# Side-chain swaps in a minibinder against a PqqD family protein

The binder covered a stretch of β-strands and neighboring loops on a PqqD family protein from Alphaproteobacteria, a surface that mixes nonpolar and acidic side chains. Every structure and binding outcome described here was predicted by computation, and none was measured.

Target sequence: MTETFLQTAEPNCSAEEFDGELVAINLETGIYFSIKASGAAIWADLNAGHSIETIRALASARGDLAVATDSFIQQLQDHGLMRRVDSAAVPSTAPSFAAFTDAVDLPELESFGDMQSLLLLDPVHEVDAEVGWPLAKKD

Starting binder sequence: SALRRRRLEVERKLDLLGRIYKILDRMLREAEAAGSDPDEIETVRKLLKKLANRMRLFRILIAQLREAEAEEAAAQ

The 76-residue binder met the target with two helices. On helix 1, L16, L17 and I20 lay against nonpolar side chains, while R12, R19 and R26 paired with target glutamates. Helix 2 ran along the target loop containing D114 and M115.

Each variant was built on and compared with the template, meaning the best design up to that point. Residues belong to the binder unless assigned to the target.

## 1. I20F

I20, on helix 1, sat among target V23, I25, Y32 and M115. Its swap to phenylalanine ranked worse and was dropped. The variant could not be placed reliably on the target, so crowding by the larger ring is only a possible explanation.

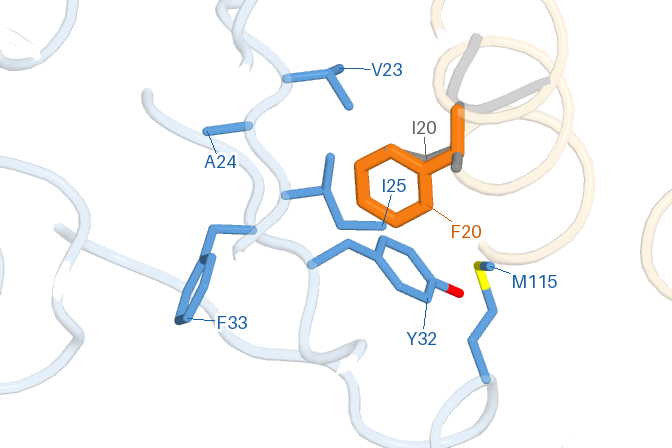
I20F laid onto the template's pose near target V23, I25, Y32 and M115, with the old side chain gray, the new one orange and target residues blue. Throughout, dashed lines are the polar contacts of just the one model drawn; the discussion ignores those that don't recur across predictions.

## 2. L24V

Valine replaced L24, a helix 1 residue that grazed target L27 and M115. The variant ranked about level with the template, which kept its leucine. V24 brushed target I25 and L27. Elsewhere, R26 gained hydrogen bonds to target S14 and A15 while R12 lost its bond to target S34, changes that may have offset each other.

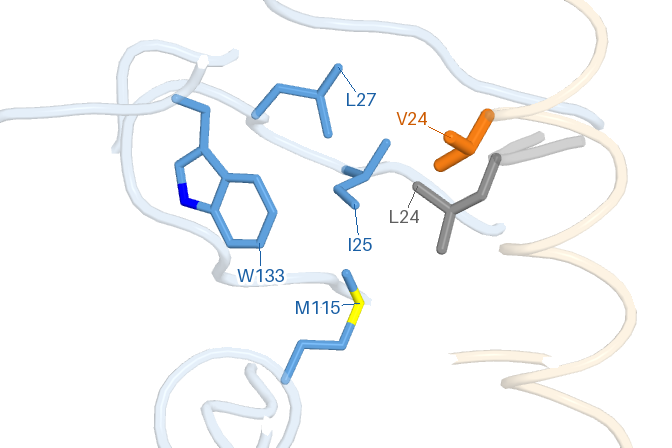
L24V beside target I25, L27 and M115.

## 3. I41A

I41, on helix 2, had no consistent contact with the target and was shortened to alanine. The swap was computed to be neutral and was not kept. A41 also stayed clear of the target, and a new hydrogen bond from R54 to target S117 brought no evident benefit.

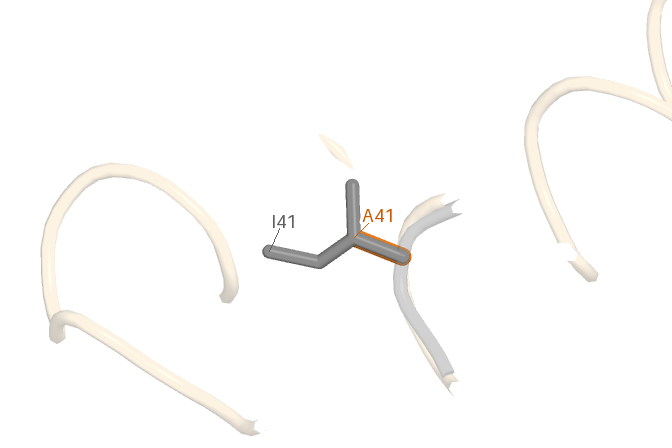
I41A, with the old binder laid onto the new pose and no target residue near enough to draw.

## 4. E40W

Tryptophan replaced E40, another helix 2 residue without a lasting target contact. This variant ranked far better and became the template.

W40 lay against target P11 and L27 and hydrogen-bonded to target N12. The binder shifted, forming salt bridges from K13 to target D114 and from R19 to target D19, while R12 let go of target E21 and S34. The broad indole ring probably helped by covering loop residues that glutamate had not engaged.

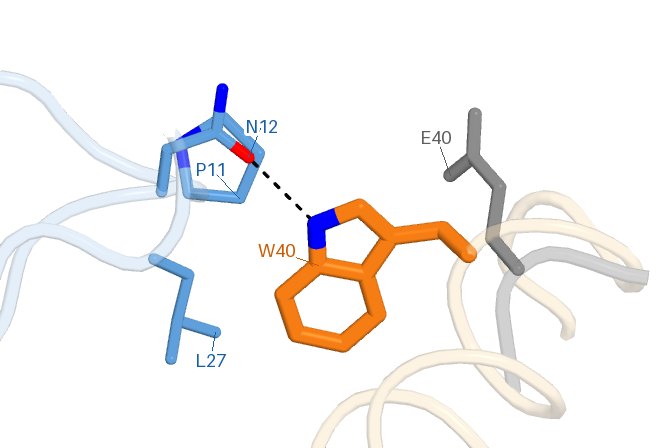
E40W near target P11, N12 and L27, with the old binder laid onto the new pose.

## 5. L65I

L65, late in helix 2 and without a regular target partner, was exchanged for isoleucine. The ranking hardly moved, and leucine stayed. I65 found no partner either, which probably made the shape of this side chain unimportant.

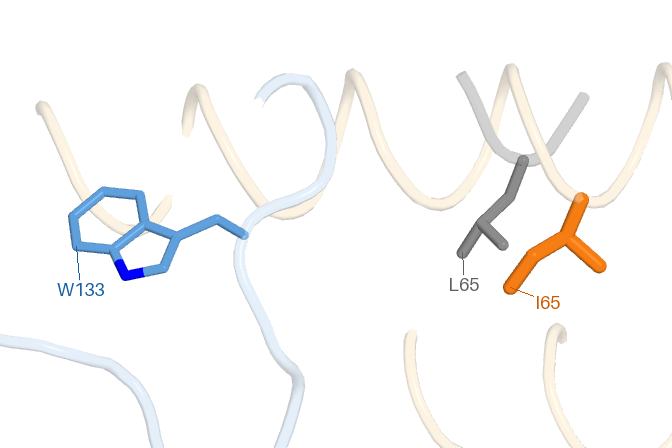
L65I shown with target W133.

## 6. W40I

Isoleucine took the place of W40, which had contacted target P11, N12 and L27. The variant underperformed in silico by a wide margin, so tryptophan remained. I40 did not hold those contacts, the pose shifted, and R19 lost its salt bridge to target D19. Nonpolar character alone was apparently insufficient without tryptophan's reach.

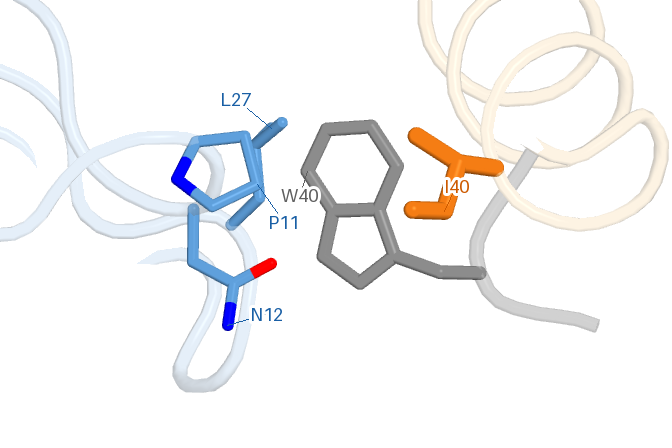
W40I beside target P11, N12 and L27.

## 7. L24V

The valine swap was repeated on the template carrying W40, where L24 rested against target L27. This time it was computed to be favorable and was carried forward.

V24 made only light contact with target I25 and L27. Nearby, I20, I23 and M27 gained contacts with target L119, I25 and N12, respectively, although L16 left target F112 and I20 left target V23. The smaller side chain may have let its neighbors settle in the pose that came with W40, which would explain why the same swap had earlier been neutral.

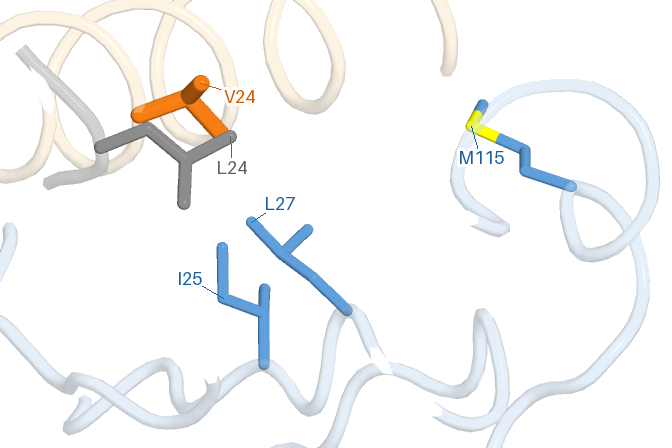
L24V with target I25, L27 and M115.

## 8. R26I

R26, on helix 1, formed a salt bridge with target E16 and hydrogen bonds with target S14 and the backbone of target A15. Swapping it for isoleucine left the ranking about the same, and arginine was retained. I26 leaned on target E16, so packing may have made up for polar bonds that are often worth little when exposed to water.

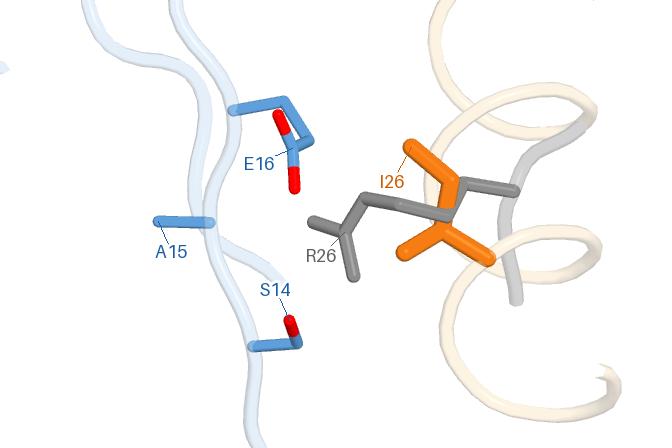
R26I next to target S14, A15 and E16.

## 9. L47M

L47, on helix 2, touched target L27 and L119 before its swap to methionine. The variant outperformed the template in silico and replaced it.

M47 lay against target I25 and L27. In the shifted pose, L16 met target V23 and F112 and R12 paired with target E110, while I20, I23 and R26 gave up some contact. Methionine's flexible, unbranched chain plausibly fitted this nonpolar patch better, though the wider rearrangement may also have contributed.

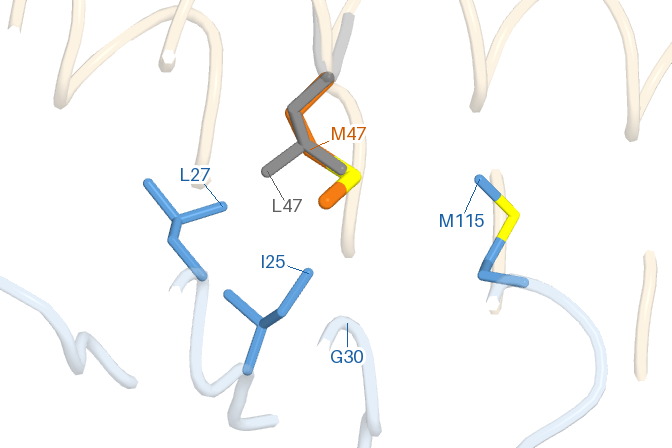
L47M near target I25, L27, G30 and M115, with the old binder laid onto the new pose.

## 10. V24Q

V24, by now seated against target I25 and L27, was changed to glutamine. The swap was computed to be strongly unfavorable and was discarded. No dependable pose emerged, but a longer, polar side chain would be expected to fit poorly against nonpolar residues that offer its amide few partners.

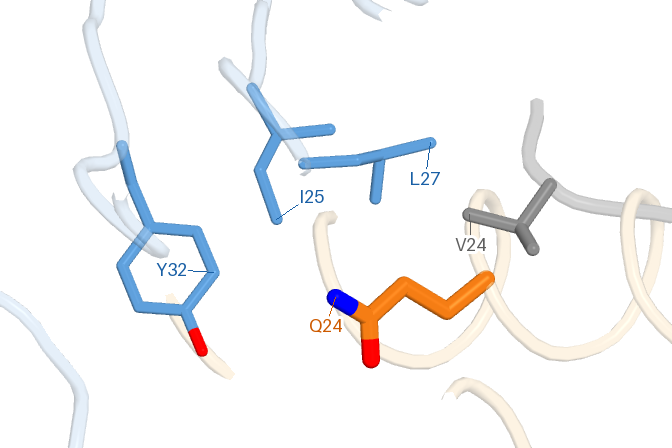
V24Q with target I25, L27 and Y32.

## 11. R19K

Lysine replaced R19 on helix 1. The arginine had lain across target F18 and V23, hydrogen-bonded to the target F18 backbone, and paired with target D19 and E21. The two designs ranked alike, and the template stood. K19 lost the backbone bond and the bridge to target D19 but kept the rest, suggesting that a long, positive side chain met the main need.

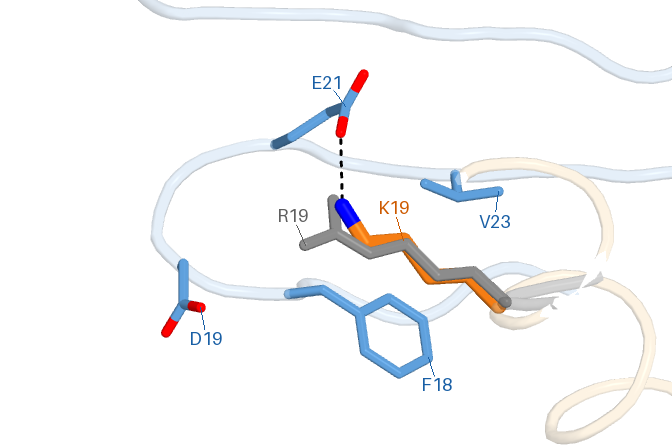
R19K among target F18, D19, E21 and V23.

## 12. F58V

F58, on helix 2, only skimmed target D114 and was reduced to valine. This was neutral in silico and was not adopted. V58 had no persistent contact, while the pose shifted and K13 paired with target D114. The ring seemed to contribute little in this template.

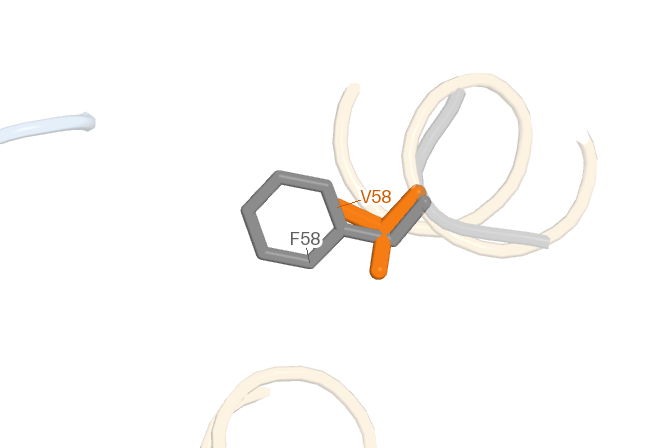
F58V, with the old binder laid onto the new pose and no target residue within drawing range.

## 13. L51V

L51, a helix 2 residue resting on target M115, was also swapped for valine. The variant ranked better and became the template. V51 still touched target M115, and new contacts joined V44 to target L27 and F58 to target D114. A shorter side chain may have allowed helix 2 to sit more snugly along the target.

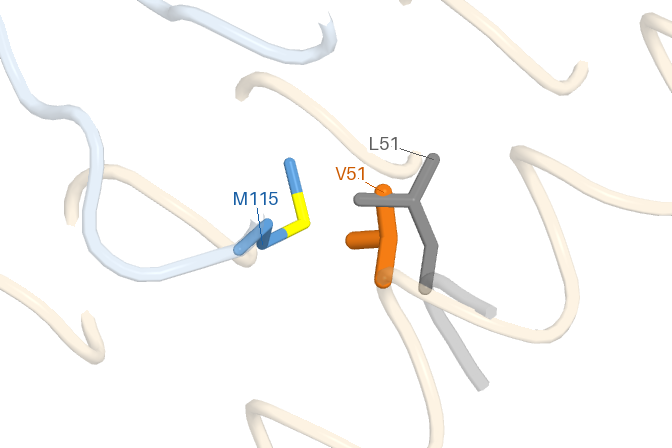
L51V beside target M115.

## 14. Q64Y

Tyrosine was placed at Q64, a helix 2 position with no stable target contact. The computed effect was negligible, so glutamine stayed. Y64 reached target W133 and R54 added packing against target D114, but these extra contacts apparently carried little weight.

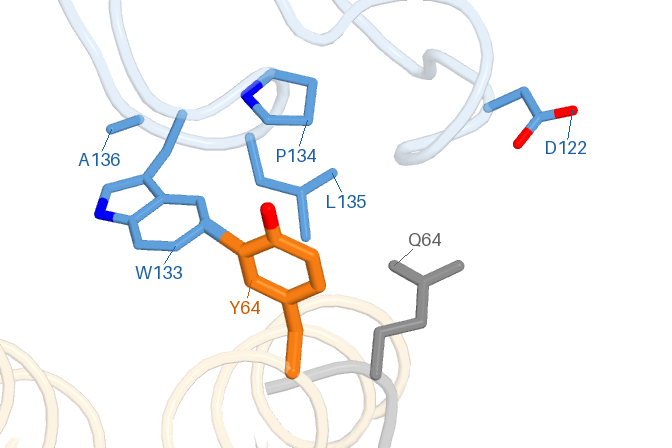
Q64Y near target D122, W133, P134 and L135.

## 15. A68Q

A68, farther along helix 2, lightly touched target V124. A glutamine there ranked on a par with the template and was not retained. Q68 made no regular contact, consistent with a position on the fringe of the interface.

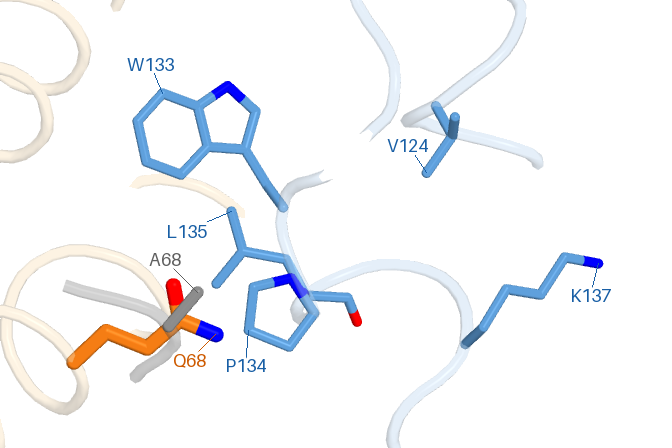
A68Q with target V124, W133, P134 and L135.

## 16. R54E

R54, on helix 2, hydrogen-bonded to the backbone of target D114 and lay against target M115. Reversing its charge with glutamate ranked far worse, and arginine was kept.

E54 still touched target M115 but hydrogen-bonded to target Y32 instead. The binder shifted, separating L16 from target Y32 and S34, and R19 from target D19. Glutamate cannot donate a hydrogen bond to a backbone carbonyl, and its charge was probably unwelcome near target D114.

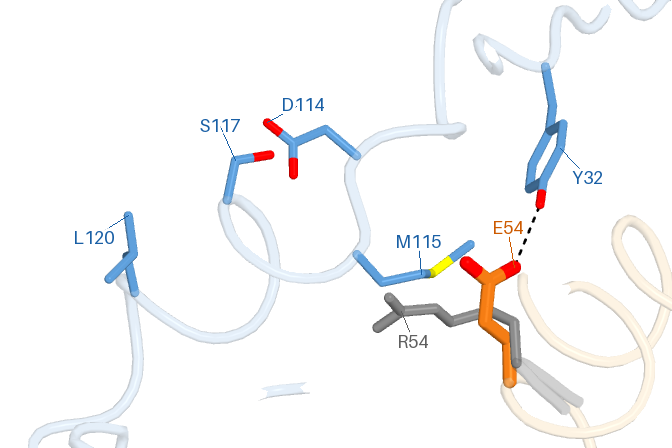
R54E among target Y32, D114, M115 and S117.

## 17. L57E

Glutamate replaced L57, which met target L120 from helix 2. The ranking was essentially unchanged, and the template was kept. E57 lost the contact, while K13 gained a salt bridge to target D114. Either the leucine contact was minor or the new bridge compensated for it.

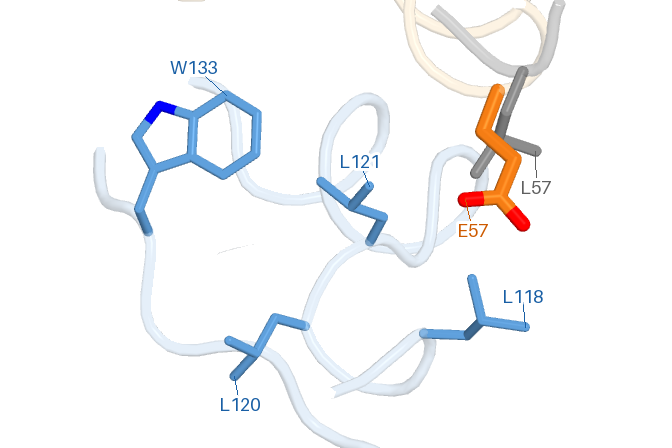
L57E near target L118, L120, L121 and W133.

## 18. I60R

I60, on helix 2, had no sustained target contact and was swapped for arginine. The variant performed much like the template in silico and was set aside. R60 just reached target P123, probably too lightly to matter.

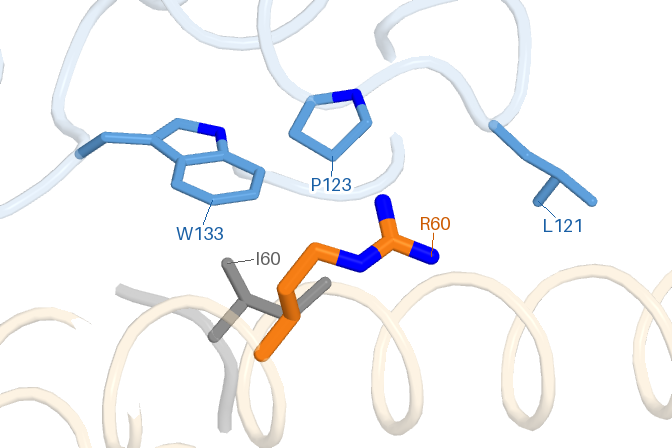
I60R with target L121, P123 and W133.

## 19. L57K

L57, still against target L120, was changed to lysine. The swap was computed to be about neutral, and leucine remained. The pose shifted and K57 held no target contact. Tolerance of both charges suggested that the contact with target L120 was dispensable.

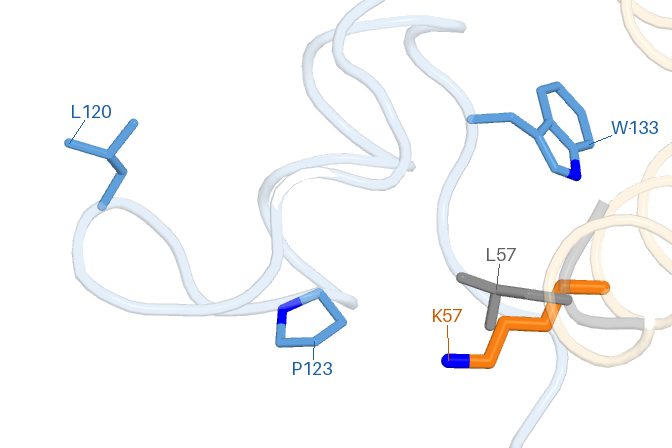
L57K near target L120, P123 and W133.

## The final design and what the target favors

The best design carried L24V, E40W, L47M and L51V. It ranked far better than the start, and its interface was predicted with confidence.

Final binder sequence: SALRRRRLEVERKLDLLGRIYKIVDRMLREAEAAGSDPDWIETVRKMLKKVANRMRLFRILIAQLREAEAEEAAAQ

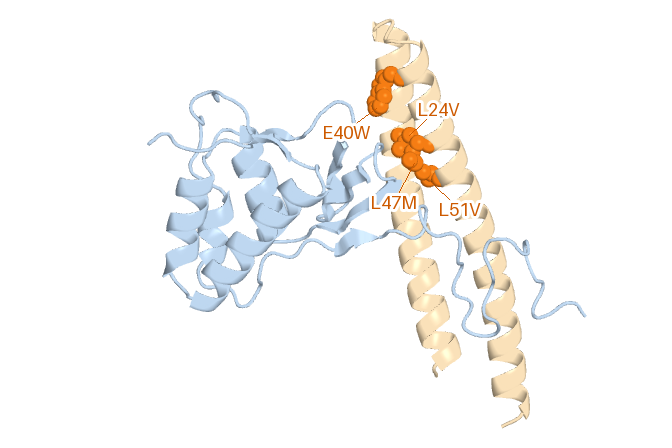
The final complex, with the target pale blue, the binder pale orange and the side chains that differ from the start as orange spheres.

The predictions favored tryptophan at binder position 40, covering target P11 and L27, and arginine at 54, bonded to the backbone of target D114. Between them, they favored nonpolar side chains of suitable size against target V23, I25, L27, Y32 and M115: isoleucine at 20, methionine at 47, and valine at 51 and, with W40 present, at 24. L16, L17 and I23 completed this modelled surface but were not varied.

Position 19, facing target E21, accepted either arginine or lysine, and position 26 accepted isoleucine. The swaps at 41, 57, 58, 60, 64, 65 and 68 made little difference. For predicted binding, the choices to avoid were phenylalanine at 20, a polar glutamine at 24, shorter residues such as glutamate or isoleucine at 40, and a negative charge at 54.